Engineer: The target is a DUF2771 domain-containing protein: MTTHSVSRRRRALAAAGAVSAGLLALSACDKPTPLATVTVGTSSVHSEATCGGEGKAVETADLAGCLKDKGIESIKVDPDDTVRFGVDPEIADEGWTILMNGQPLTDSSTKTYRTVPGSVFFNAQYGASGDSTLVSIKGGEKDVTGLWSFKLKKDS

The starting design is an 85-residue minibinder: DLRELLRRARVDIVARLSGNGSARAYNVDLFDDGRIFVDVETDRGSVVVTVYSDGTIYFDRYENDDVDDLVEISYEELLELLRRL

How does it sit?

Analyst: The structures and outcomes here are computed, not measured, so any effect on binding may be mistaken. The binder lays its strands across the target's. Binder Phe31, Phe37 and Val48 rest against target Leu35, Thr37 and Tyr113, respectively. Binder Asn27 and Asp29 hydrogen-bond to target Ser44, while salt bridges reach target Arg84, Asp88 and Lys111.

Engineer: What does Val48→Asp, in the binder's third strand, do?

Analyst: It ranks worse than the starting design, our parent. Valine lies against target Tyr113, and the variant cannot be placed reliably. Burying a charge beside that ring is probably costly.

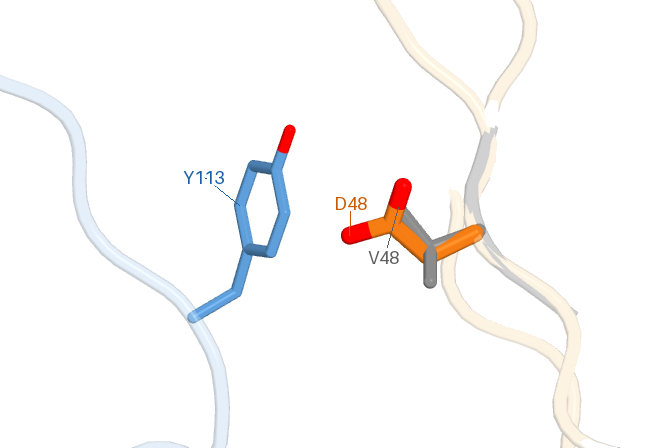
Val48→Asp overlaid on the parent's pose, with the old side chain gray, the new one orange and target Tyr113 blue. Here and below, any dashes link polar atoms that lie close in one sampled model; the description keeps to bonds found in a majority of the models.

Engineer: And Asp33→His, in a binder loop?

Analyst: That ranks lower. Aspartate only grazes target Pro32, Thr33 and Leu35, and the histidine variant has no dependable pose. Such faint contacts don't explain the drop.

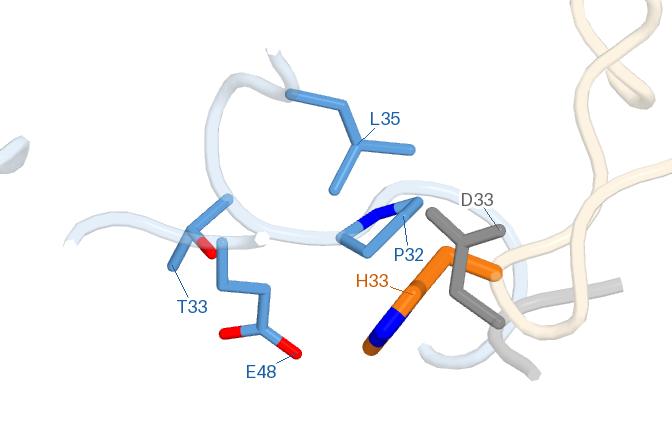
Asp33→His with target Pro32, Thr33, Leu35 and Glu48.

Engineer: How about Glu41→Tyr in the second strand?

Analyst: The replacement ranks worse. Glutamate forms a salt bridge with target Arg84, which neutral tyrosine cannot do. That may be the cost, though the variant's placement is uncertain.

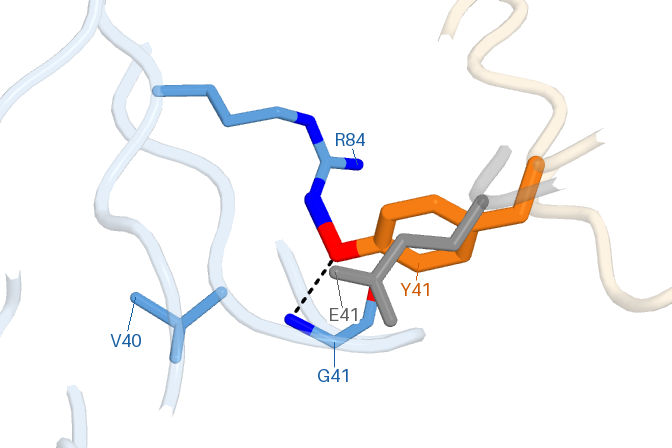
Glu41→Tyr with target Val40, Gly41 and Arg84.

Engineer: What comes of the loop replacement Asp65→Glu?

Analyst: It ranks about the same, so the parent stays. Aspartate has no consistent partner, and the longer glutamate just brushes target Lys111. The binder shifts, bringing its Tyr52 against target Pro32, without evident benefit.

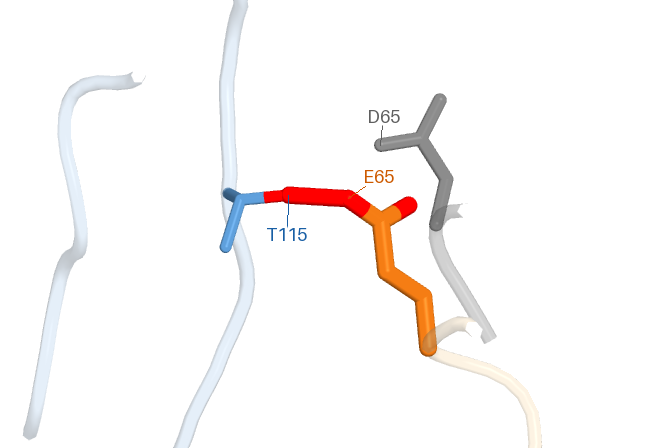
Asp65→Glu with target Thr115.

Engineer: And Phe31→Thr in the first strand?

Analyst: This one ranks lower. The ring covers target Leu35 and His46, whereas no trustworthy arrangement emerges with threonine. A small polar side chain probably cannot span that patch.

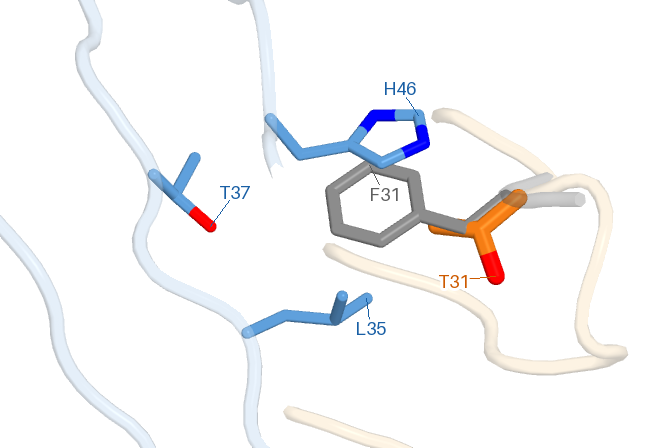
Phe31→Thr overlaid on the parent's pose, with target Leu35, Thr37 and His46.

Engineer: What about Ala25→Arg on the same strand?

Analyst: It ranks far better and becomes the parent. Alanine hardly reaches target Thr42, but arginine lies along target Gly41 and Thr42 and forms a salt bridge with Asp81. The pose moves, adding contacts from binder Phe31 to target Thr37 and from binder Tyr52 to target Asp88. These gains seem to outweigh two drawbacks: the arginine sits near the target's positive Arg84, and binder Glu41 loses its bridge to that residue.

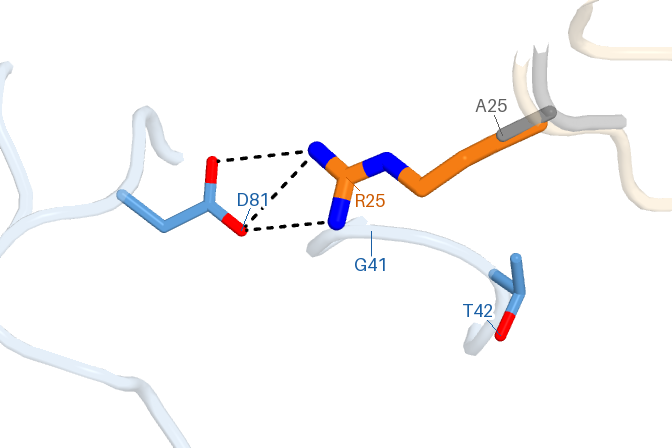
Ala25→Arg with target Gly41, Thr42 and Asp81, the earlier binder overlaid on the new pose.

Engineer: How does Phe31→Gln fare on this parent?

Analyst: It ranks far worse. Glutamine keeps target His46 and hydrogen-bonds to Thr37, but gives up Leu35. Elsewhere, binder Tyr62 changes contacts and binder Asp69 loses its bridge to target Lys111. With the threonine result, this suggests that position 31 needs a broad nonpolar surface more than a hydrogen bond.

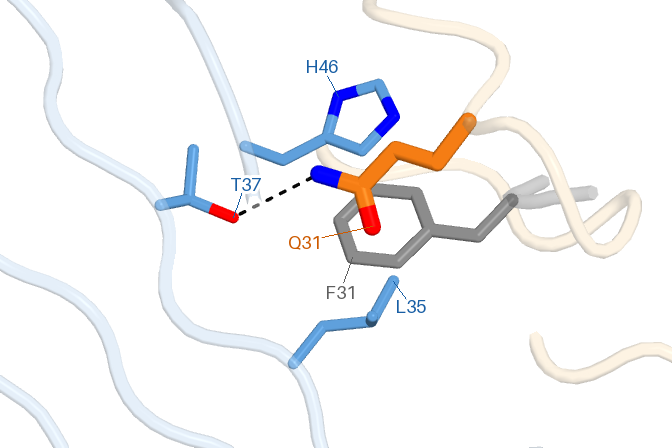
Phe31→Gln with target Leu35, Thr37 and His46.

Engineer: And Asp29→Thr, also in the first strand?

Analyst: The design ranks far lower. Aspartate's hydrogen bond to target Ser44 disappears, and threonine finds no lasting partner. Binder Phe31 also leaves target Leu35 and Thr37, and binder Asp60 loses its bond to target Thr112, so the aspartate may help keep the sheets aligned.

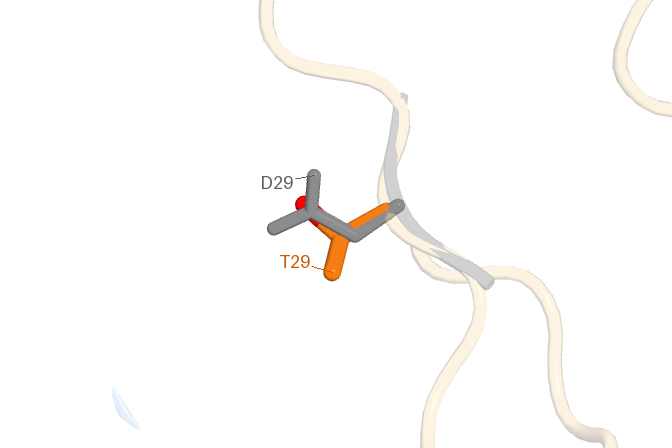
Asp29→Thr, with the earlier binder overlaid on the new pose.

Engineer: What happens with Phe37→Tyr in the second strand?

Analyst: Tyrosine ranks better and joins Arg25 in the parent. The ring still rests on target Thr37, though no longer on Ser44. Binder Asp39 now presses against target Tyr113, and binder Glu41 regains its bridge to target Arg84. The added hydroxyl shows no hydrogen bond to the target, so the benefit may be indirect.

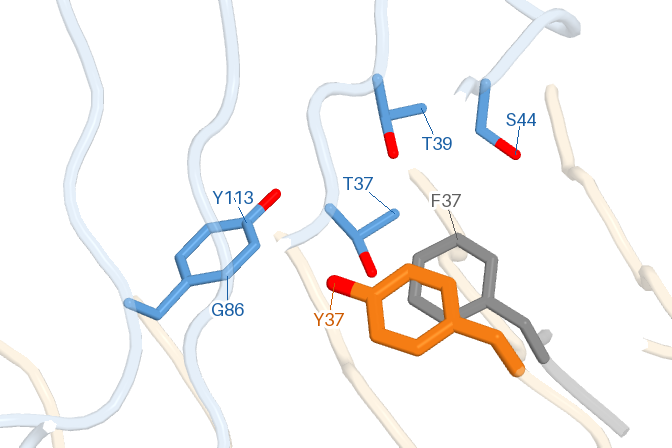
Phe37→Tyr with target Thr37, Thr39, Ser44, Gly86 and Tyr113.

Engineer: How does the round with Thr50→Trp, in the third strand, go?

Analyst: It ranks far worse. Threonine has no regular contact, while tryptophan reaches target Leu35, Thr37, Val87 and Asp88. Binder Ser46 and Tyr62 gain hydrogen bonds to target Tyr113, but binder Asp39 loses hold of both target Thr39 and Tyr113. The bulky ring plausibly disturbs a fit worth more than the contacts it adds.

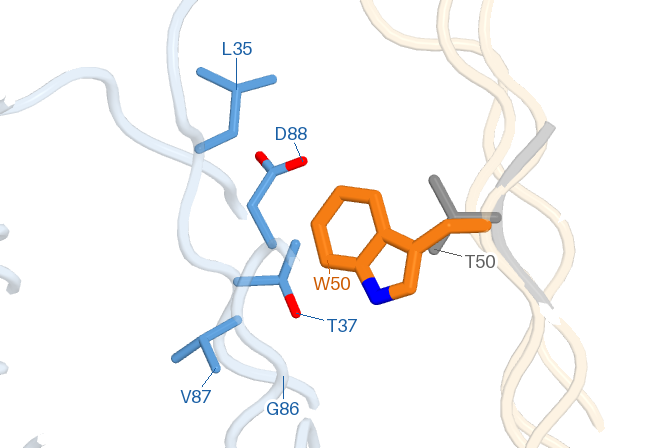
Thr50→Trp with target Leu35, Thr37, Gly86, Val87 and Asp88.

Engineer: And Arg35→Lys in the second strand?

Analyst: Lysine ranks lower. Both side chains touch target Leu35 and pair with Asp88. However, lysine trades arginine's hydrogen bond to the target's Thr33 backbone for one to Thr37 and leans on His46, while binder Phe31 slips off target Leu35. Arginine's reach and shape apparently matter beyond its charge.

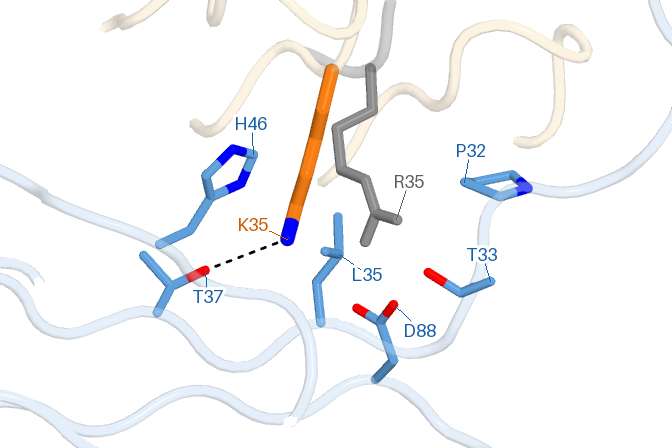
Arg35→Lys with target Pro32, Thr33, Leu35, Thr37, His46 and Asp88.

Engineer: What does Asp60→Met do in the fourth strand?

Analyst: It ranks far higher and is carried forward. Aspartate's hydrogen bond to target Thr112 gives way to methionine lying against Tyr113. A flexible nonpolar chain likely suits that ring and avoids burying a charge. The binder also resettles: its Ser46, Tyr58 and Asp65 backbone gain hydrogen bonds to target Tyr113, Thr112 and Lys111, respectively, while its Leu70 leaves target Pro89.

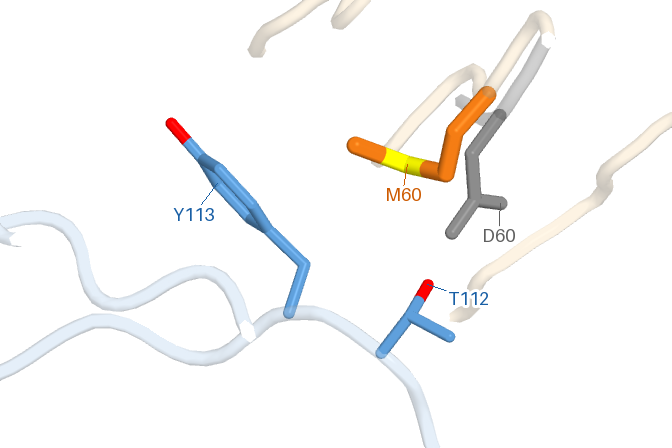
Asp60→Met with target Thr112 and Tyr113, the earlier binder overlaid on the new pose.

Engineer: What about Asp65→Gly in the loop?

Analyst: The two rank about level, and the parent keeps aspartate. Either residue bonds to target Lys111 through its backbone, which may be why the side chain matters little.

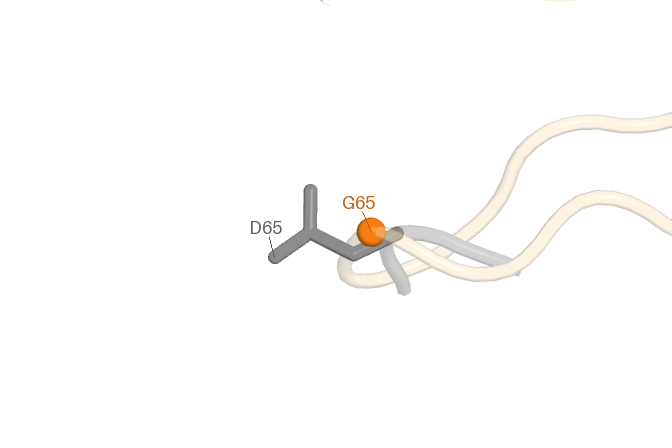
Asp65→Gly in close-up.

Engineer: And the loop replacement Asp33→Asn?

Analyst: That ranks worse. In this parent, aspartate sits against target Pro32, whereas asparagine only skims target Leu35 and His46. The pose changes, with binder Phe31 losing target Leu35 and binder Val71 losing target Arg9. Binder Leu2 and Leu5 meet the target's hydrophobic N-terminal stretch, seemingly without compensating. As histidine also ranks lower, aspartate may help position this loop.

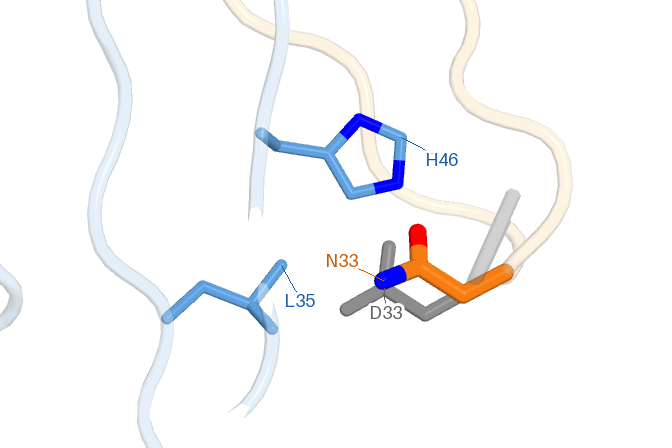
Asp33→Asn with target Leu35 and His46, the earlier binder overlaid on the new pose.

Engineer: How does Asp66→Glu, in the fifth strand, compare?

Analyst: Its rank is essentially unchanged, so the parent stands. Both acids form a salt bridge with target Lys111, whose flexible side chain probably accommodates either length.

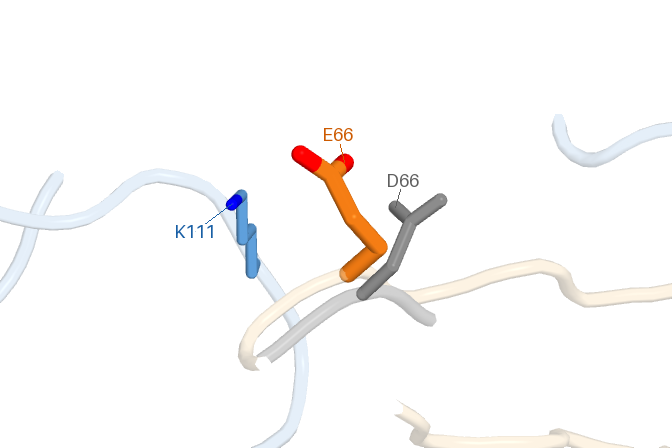
Asp66→Glu with target Lys111.

Engineer: Where does that leave the design?

Analyst: The best overall carries Ala25→Arg/Phe37→Tyr/Asp60→Met. It ranks far better than the start, and its interface is predicted with confidence.

Its sequence is: DLRELLRRARVDIVARLSGNGSARRYNVDLFDDGRIYVDVETDRGSVVVTVYSDGTIYFMRYENDDVDDLVEISYEELLELLRRL

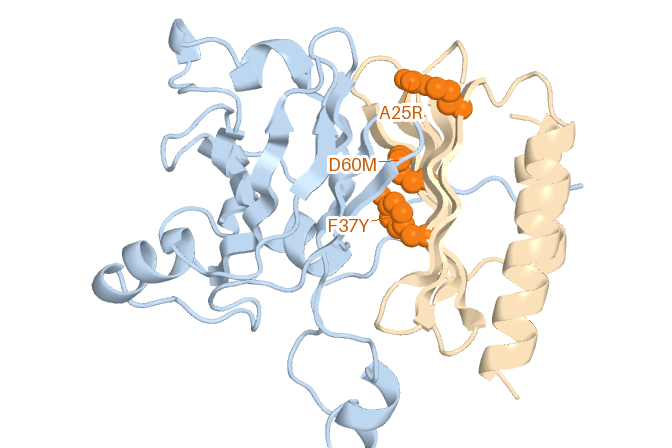
The final complex, with the target pale blue, the binder pale orange and the Ala25→Arg/Phe37→Tyr/Asp60→Met side chains as orange spheres.

Engineer: What does this target want from a binder?

Analyst: The predictions favor a sheet with nonpolar side chains over two patches: binder Phe31 on target Leu35, Thr37 and His46, and binder Val48 and Met60 on target Tyr113. Binder Tyr37 is preferred to phenylalanine over target Thr37. Charges should be complementary, with binder Arg25, Arg35 and Asp39 facing target Asp81, Asp88 and Arg84, respectively.

They also favor keeping binder Asp29, Asp33 and Glu41 over the alternatives tried, although Asp29 and Glu41 lack their original bonds in the final pose. Binder position 65 tolerates glutamate or glycine, and 66 takes either acid. The changes to avoid are polar replacements at 31, an acid at 48, lysine at 35 and a bulky ring at 50.